# Substitutions in a minibinder for a response regulator receiver protein

A tryptophan on one of the target's helices marks this binding site, with leucines, a loop proline and several basic side chains nearby. The target is a response regulator receiver protein from Sediminispirochaeta, possibly just one domain of it. All structures and binding outcomes here are computed, not measured.

Target sequence: MINSVMIVKTIICDDDPMVLALLKAYLSPLKMLDIQTVDSAPKALEIIKHEKIHLLILDIVMPTMDGITLLREAKKIDPLTHVVMMTSDATLGRVIDSLGSGALDFVMKPFQDEHDIVEIVEGSVARWERWNKVLKETARKTYEAGDHA

Starting binder, 67 residues: KKSLKEVVKEVLISLAKFQAVLDGSLPLFGEDTEDGLYAIEIAIRNSPPNKGWVDEIAEEIEEEEEQ

Every substitution is made in the binder, and each round builds on the best design so far.

## Round 1

With arginine in place of Lys1 and isoleucine in place of Leu12, does the binder retain, exceed or fall short of the starting design's binding? It is predicted to retain it.

Arginine keeps the salt bridge to target Asp147 but loses target Tyr143. Isoleucine holds target Leu135 while releasing Leu80. The pair seems tolerated but is not carried forward.

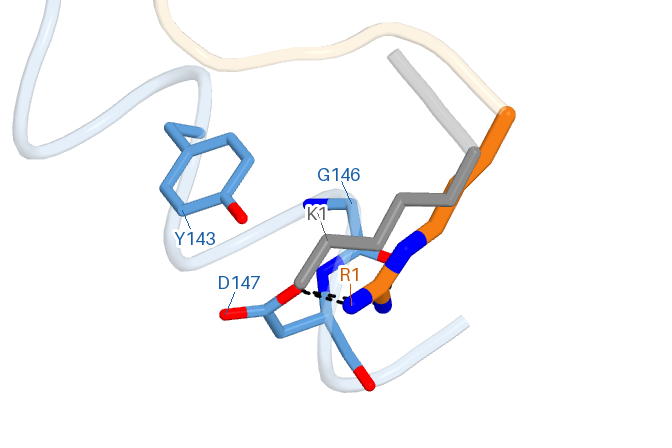
Arginine in place of Lys1 near target Tyr143 and Asp147, with the old side chain gray, the new one orange and target residues blue. In every panel, a dashed line is a polar contact in that particular model; the discussion ignores those that don't recur across predictions.

## Round 2

Are aspartate in place of Ser3, valine in place of Leu15, glutamine in place of Leu22 and threonine in place of Glu64 expected to enhance or reduce affinity? They are expected to reduce it sharply.

In the first helix, the shorter valine still meets target Trp131 but no longer Leu135. Threonine forfeits a salt bridge to target Lys136, while positions 3 and 22 make little contact either way. Thinner hydrophobic packing may contribute, though no substitution is isolated.

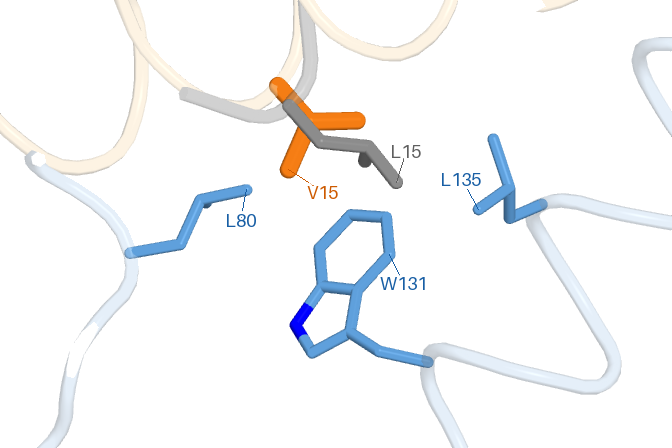
Valine in place of Leu15, with target Leu80, Trp131 and Leu135.

## Round 3

Is my colleague right that leucine in place of Gln19, glutamate in place of Asp23 and tyrosines in place of Ile57 and Glu64 weaken binding? Yes, the prediction is for much weaker binding.

Gln19 rests against target Leu80 and Trp131, whereas leucine only grazes Leu80. Tyr64 gives up the salt bridge to target Lys136. Glu23 preserves the one to target Lys75, and Tyr57 adds a hydrogen bond to target Asn132, apparently too little compensation.

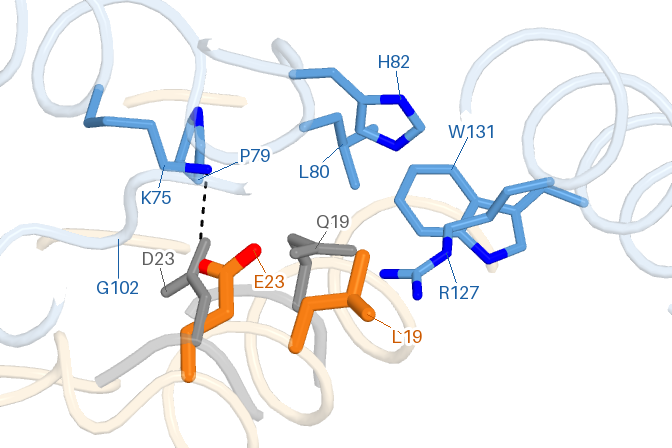
Glutamate in place of Asp23 and leucine in place of Gln19, with target Lys75, Leu80 and Trp131.

## Round 4

Is the binder worse with valine in place of Ser3 and glutamate in place of Asn50? Yes, it is predicted to bind far worse.

Asn50, in the fourth helix, hydrogen-bonds to both Lys52 and Asp78 of the target. Glutamate pairs with the lysine but probably repels the aspartate. Valine gains contact with target Tyr143, while the binder's Lys1 loses its salt bridge.

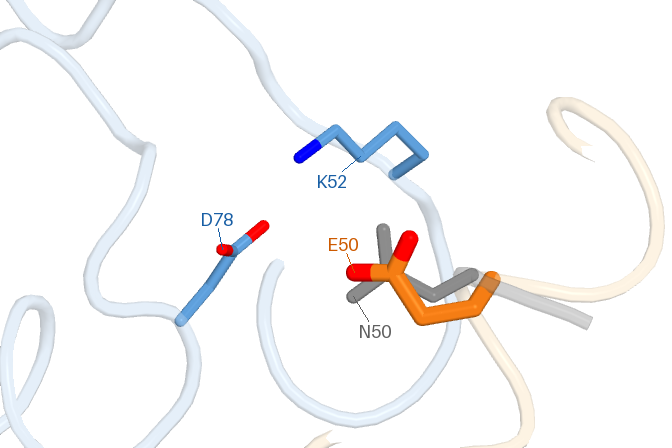
Glutamate in place of Asn50, with target Lys52 and Asp78.

## Round 5

Can I order glutamine in place of Lys1 and arginine in place of Ala20 without losing binding? No, predicted binding drops steeply.

Neutral glutamine cannot form the salt bridge to target Asp147, and it loses target Tyr143 too. Arg20 finds no lasting partner, and the binder's Asp23 loses its salt bridge to target Lys75. Either substitution could be responsible.

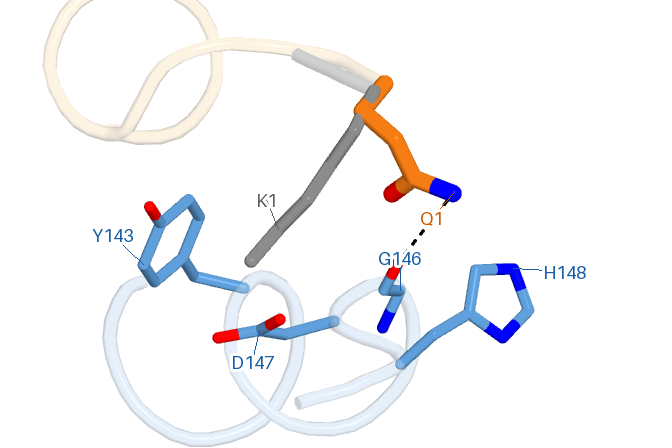
Glutamine in place of Lys1, with target Tyr143 and Asp147.

## Round 6

With glutamate in place of Leu22 and tyrosine in place of Trp53, is binding retained, exceeded or diminished? The variant is predicted to exceed the starting design and becomes the best design so far.

Leu22 only brushes target Arg127, whereas glutamate forms a salt bridge with it. Tyrosine gives up contact with target Trp128, keeps Lys52 and Leu135, and adds a hydrogen bond to Asn132. Either new polar interaction could help.

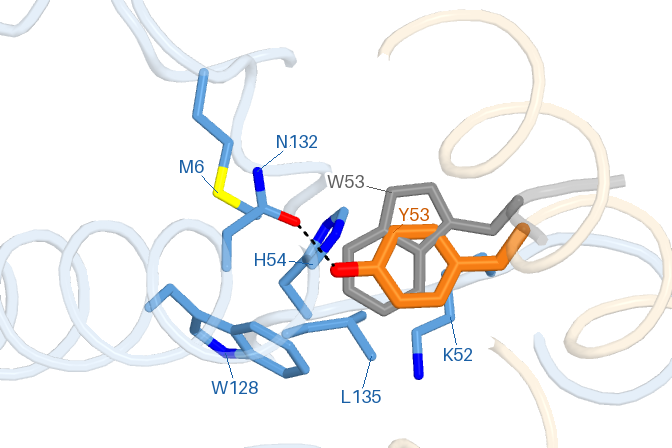
Tyrosine in place of Trp53, with target Lys52, Trp128, Asn132 and Leu135.

## Round 7

Should tyrosine in place of Ile40 and glycine in place of Ala43 raise or lower affinity? They are expected to lower it greatly.

Tyrosine lies against target Pro79 as isoleucine does, and glycine loses only a faint touch on target Lys76. The binder's Phe29 also slips off target Lys75. These small changes hardly explain the drop, though glycine may destabilize the third helix.

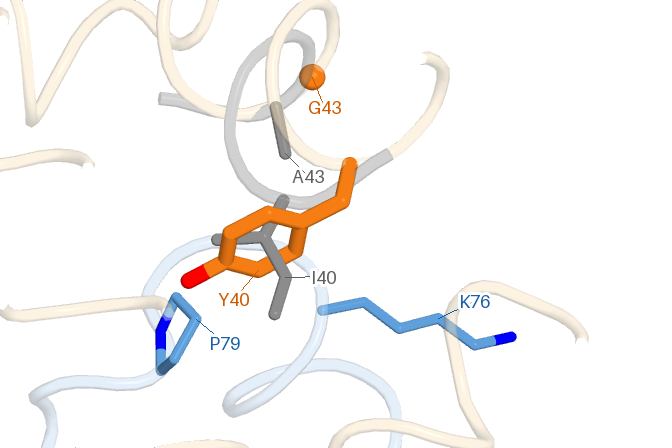
Tyrosine in place of Ile40 and glycine in place of Ala43, with target Lys76 and Pro79.

## Round 8

My colleague thinks glutamine in place of Ala16 and arginine in place of Asn50 make a poorer binder; is that true? Yes, a far poorer one in the model.

Arginine trades the hydrogen bonds to target Lys52 and Asp78 for bonds to the backbone of target Ile48 and Lys49. Gln16 picks up Asp78, but the binder's Phe18 and Glu22 lose their partners. The longer side chains may disturb the fit.

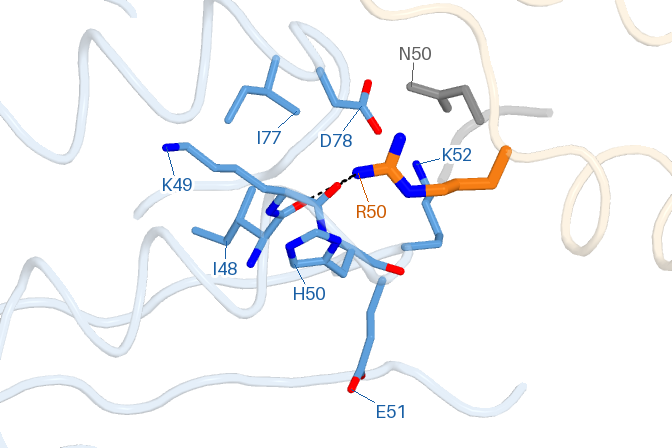
Arginine in place of Asn50, with target Ile48, Lys49, Lys52 and Asp78.

## Round 9

Does the binder get worse with isoleucine in place of Glu22 and arginine in place of Tyr53? Yes, it is predicted to bind worse.

Isoleucine abandons the salt bridge to target Arg127. Arginine loses target Leu135 and Asn132 and puts a positive charge beside target Lys52, a plausible source of repulsion.

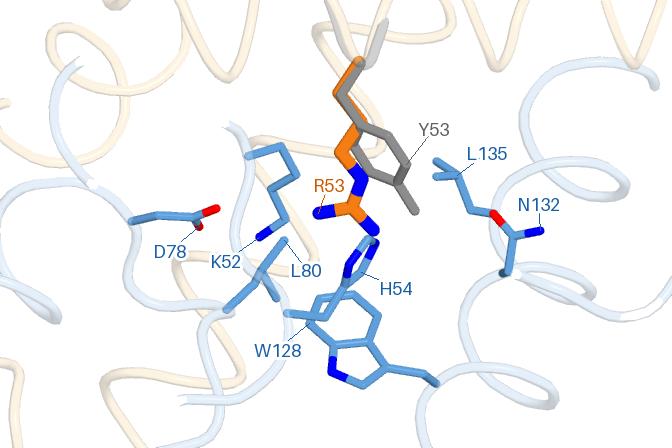
Arginine in place of Tyr53, with target Lys52, Asn132 and Leu135.

## Round 10

Can I order valine in place of Leu12 and serine in place of Tyr53 without worrying about binding? No, the prediction is a large drop.

Valine loses target Leu80, but so does the tolerated isoleucine of round 1. Serine keeps only target Lys52, losing Leu135 and Asn132. Shrinking two side chains that flank Leu135 probably leaves it poorly covered.

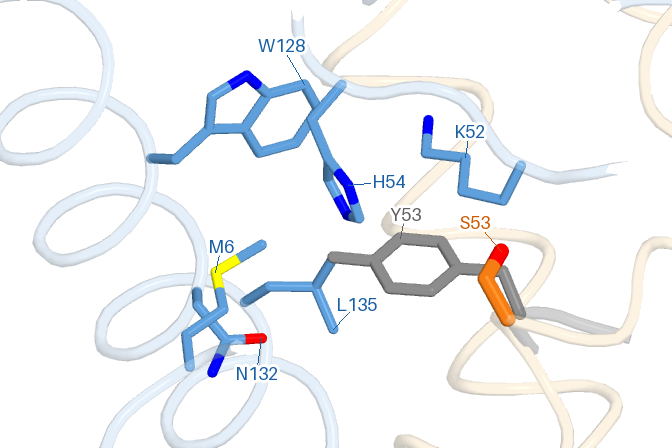
Serine in place of Tyr53, with target Lys52, Asn132 and Leu135.

## Round 11

With methionine in place of Tyr53 and alanine in place of Glu64, does the binder match, exceed or fall short of the best design so far? It is predicted to match it, and the pair is not kept.

Methionine, like serine, contacts only target Lys52, and alanine loses salt bridges to target Lys136 and Arg140. The binder's Gln19 and Asp23 gain hydrogen bonds to the target backbone, perhaps compensating. Neither the tyrosine's hydrogen bond nor Glu64 appears indispensable.

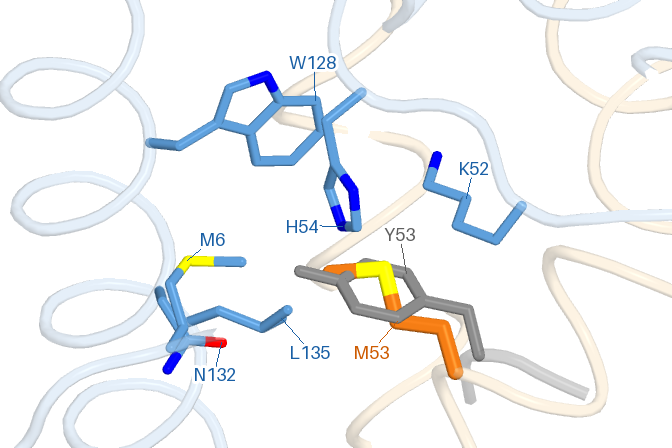
Methionine in place of Tyr53, with target Lys52, Asn132 and Leu135.

## Round 12

Are methionine in place of Leu15 and leucine in place of Phe18 likely to enhance or reduce affinity? They are expected to enhance it, and both are carried forward.

Methionine keeps target Trp131 and Leu135, while Leu18 has much less contact with Trp131 than phenylalanine does. The binder's Val8 now reaches Leu135. Flexible methionine may let the helix settle better, but its effect is not isolated.

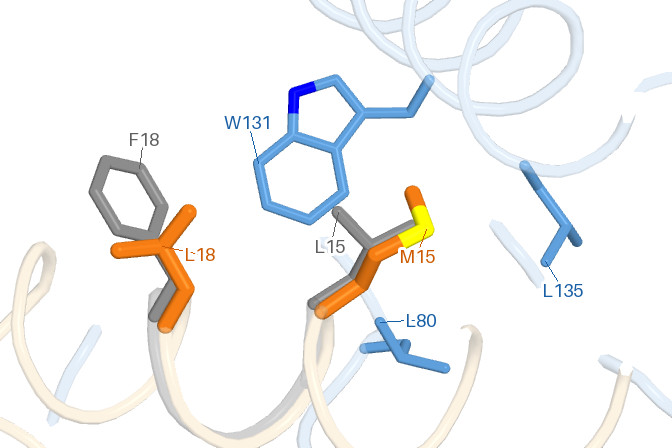
Methionine in place of Leu15 and leucine in place of Phe18, with target Leu80, Trp131 and Leu135.

## Round 13

Is my colleague right to suspect weaker binding with glutamate in place of Ser14 and alanine in place of Gly36? No, predicted binding is comparable.

Neither position has sustained contact with the target before or after, which fits the result. The best design so far stays unchanged.

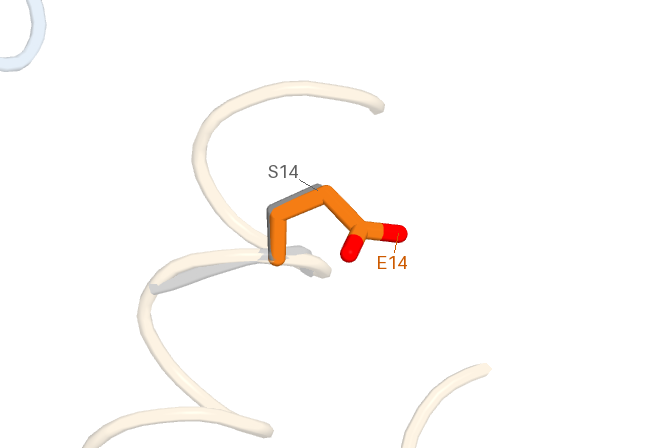
Glutamate in place of Ser14, with no target residue close enough to show.

## Round 14

Is the binder worse with tyrosine in place of Leu18, lysine in place of Pro27, asparagine in place of Asp32 and aspartate in place of Glu65? No, it is predicted to bind better, and all four are kept.

Asp65 gains a salt bridge to target Arg140, though it remains near target Glu144. The other three make little or no contact. The binder's Leu12 now reaches target Trp131 and its Met15 reaches target Val134, while Glu22 loses its salt bridge. The gain could come from charge pairing, repacking or both.

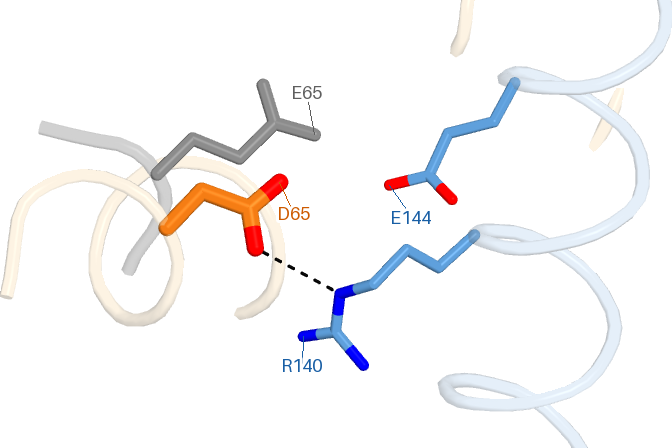
Aspartate in place of Glu65, with target Arg140 and Glu144.

## Round 15

Can I safely order leucines in place of Ile44 and Glu60, with methionines in place of Ile61 and Glu64? No, predicted binding falls.

Leu44 keeps target Pro79 and Met61 adds target Ala139, but removing both glutamates erases their salt bridges to target Lys136 and Arg140. Since round 11 tolerates losing Glu64, the cost may lie in losing both, or in the first helix's reduced packing.

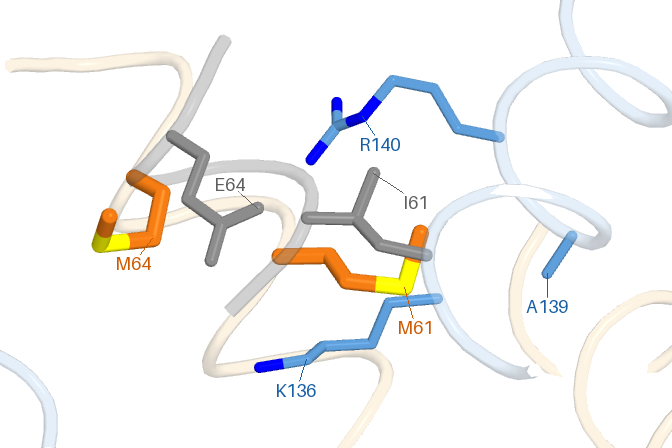
Methionines in place of Ile61 and Glu64, with target Lys136, Ala139 and Arg140.

## Round 16

With histidine in place of Lys1, aspartate in place of Glu10, valine in place of Ile13 and phenylalanine in place of Asn50, is binding retained, exceeded or diminished? It is predicted to fall short of the best design so far.

Histidine loses target Tyr143 and Asp147, and positions 10 and 13 remain out of contact. Phenylalanine lies against target Lys52, Asp78, Pro79 and Leu80 but cannot supply asparagine's hydrogen bonds. The lost polar interactions may outweigh that packing.

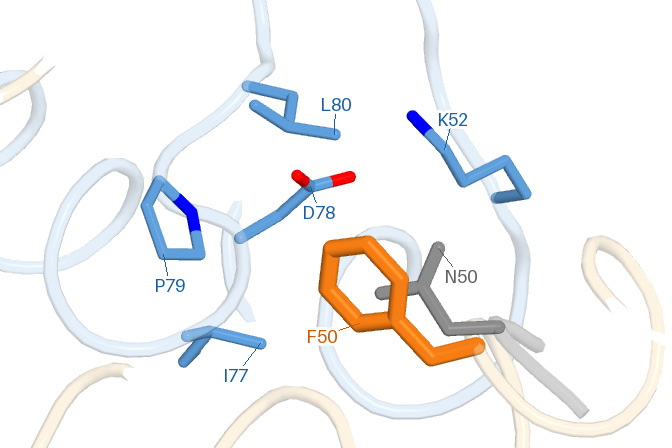
Phenylalanine in place of Asn50, with target Lys52, Asp78, Pro79 and Leu80.

## What the target wants

The best design overall comes from round 14 and also carries the substitutions of rounds 6 and 12. It is predicted to bind far better than the starting design, with a confidently modelled interface.

Final binder: KKSLKEVVKEVLISMAKYQAVEDGSLKLFGENTEDGLYAIEIAIRNSPPNKGYVDEIAEEIEEEDEQ

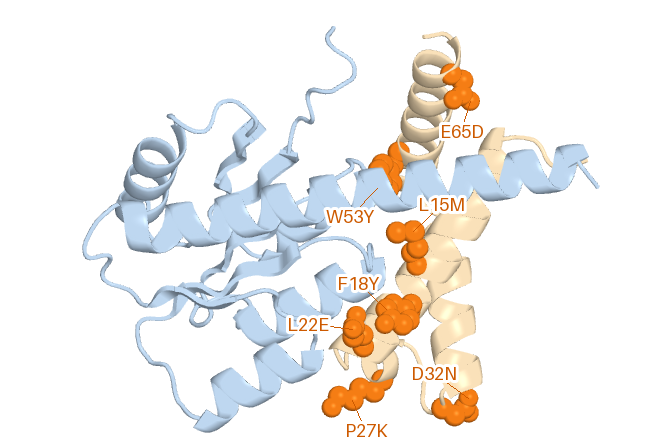
The final complex, with the target pale blue, the binder pale orange and the side chains that differ from the start as orange spheres.

The predictions favor a hydrophobic face on the binder's first helix. Leu4, Val7, Val8, Val11, Leu12 and Met15 cover the target helix from Trp131 to Tyr143, with Gln19 also against Trp131. The binder's Leu28, Phe29, Ala43 and Ile44 cover the patch around target Lys75 and Pro79, and its Ile57 and Ile61 rest on target Lys136. Position 53 seems to suit a large, uncharged side chain such as tyrosine or methionine.

Around this core, the predictions favor a positive charge at binder position 1 for target Asp147, asparagine at 50 for target Lys52 and Asp78, and acidic side chains among 60, 64 and 65 for target Lys136 and Arg140. They argue against valine at 15, serine or arginine at 53, glycine at 43, replacing Asn50, and removing the glutamates at 60 and 64 together. Because every round combines substitutions, these single-position preferences remain inferences.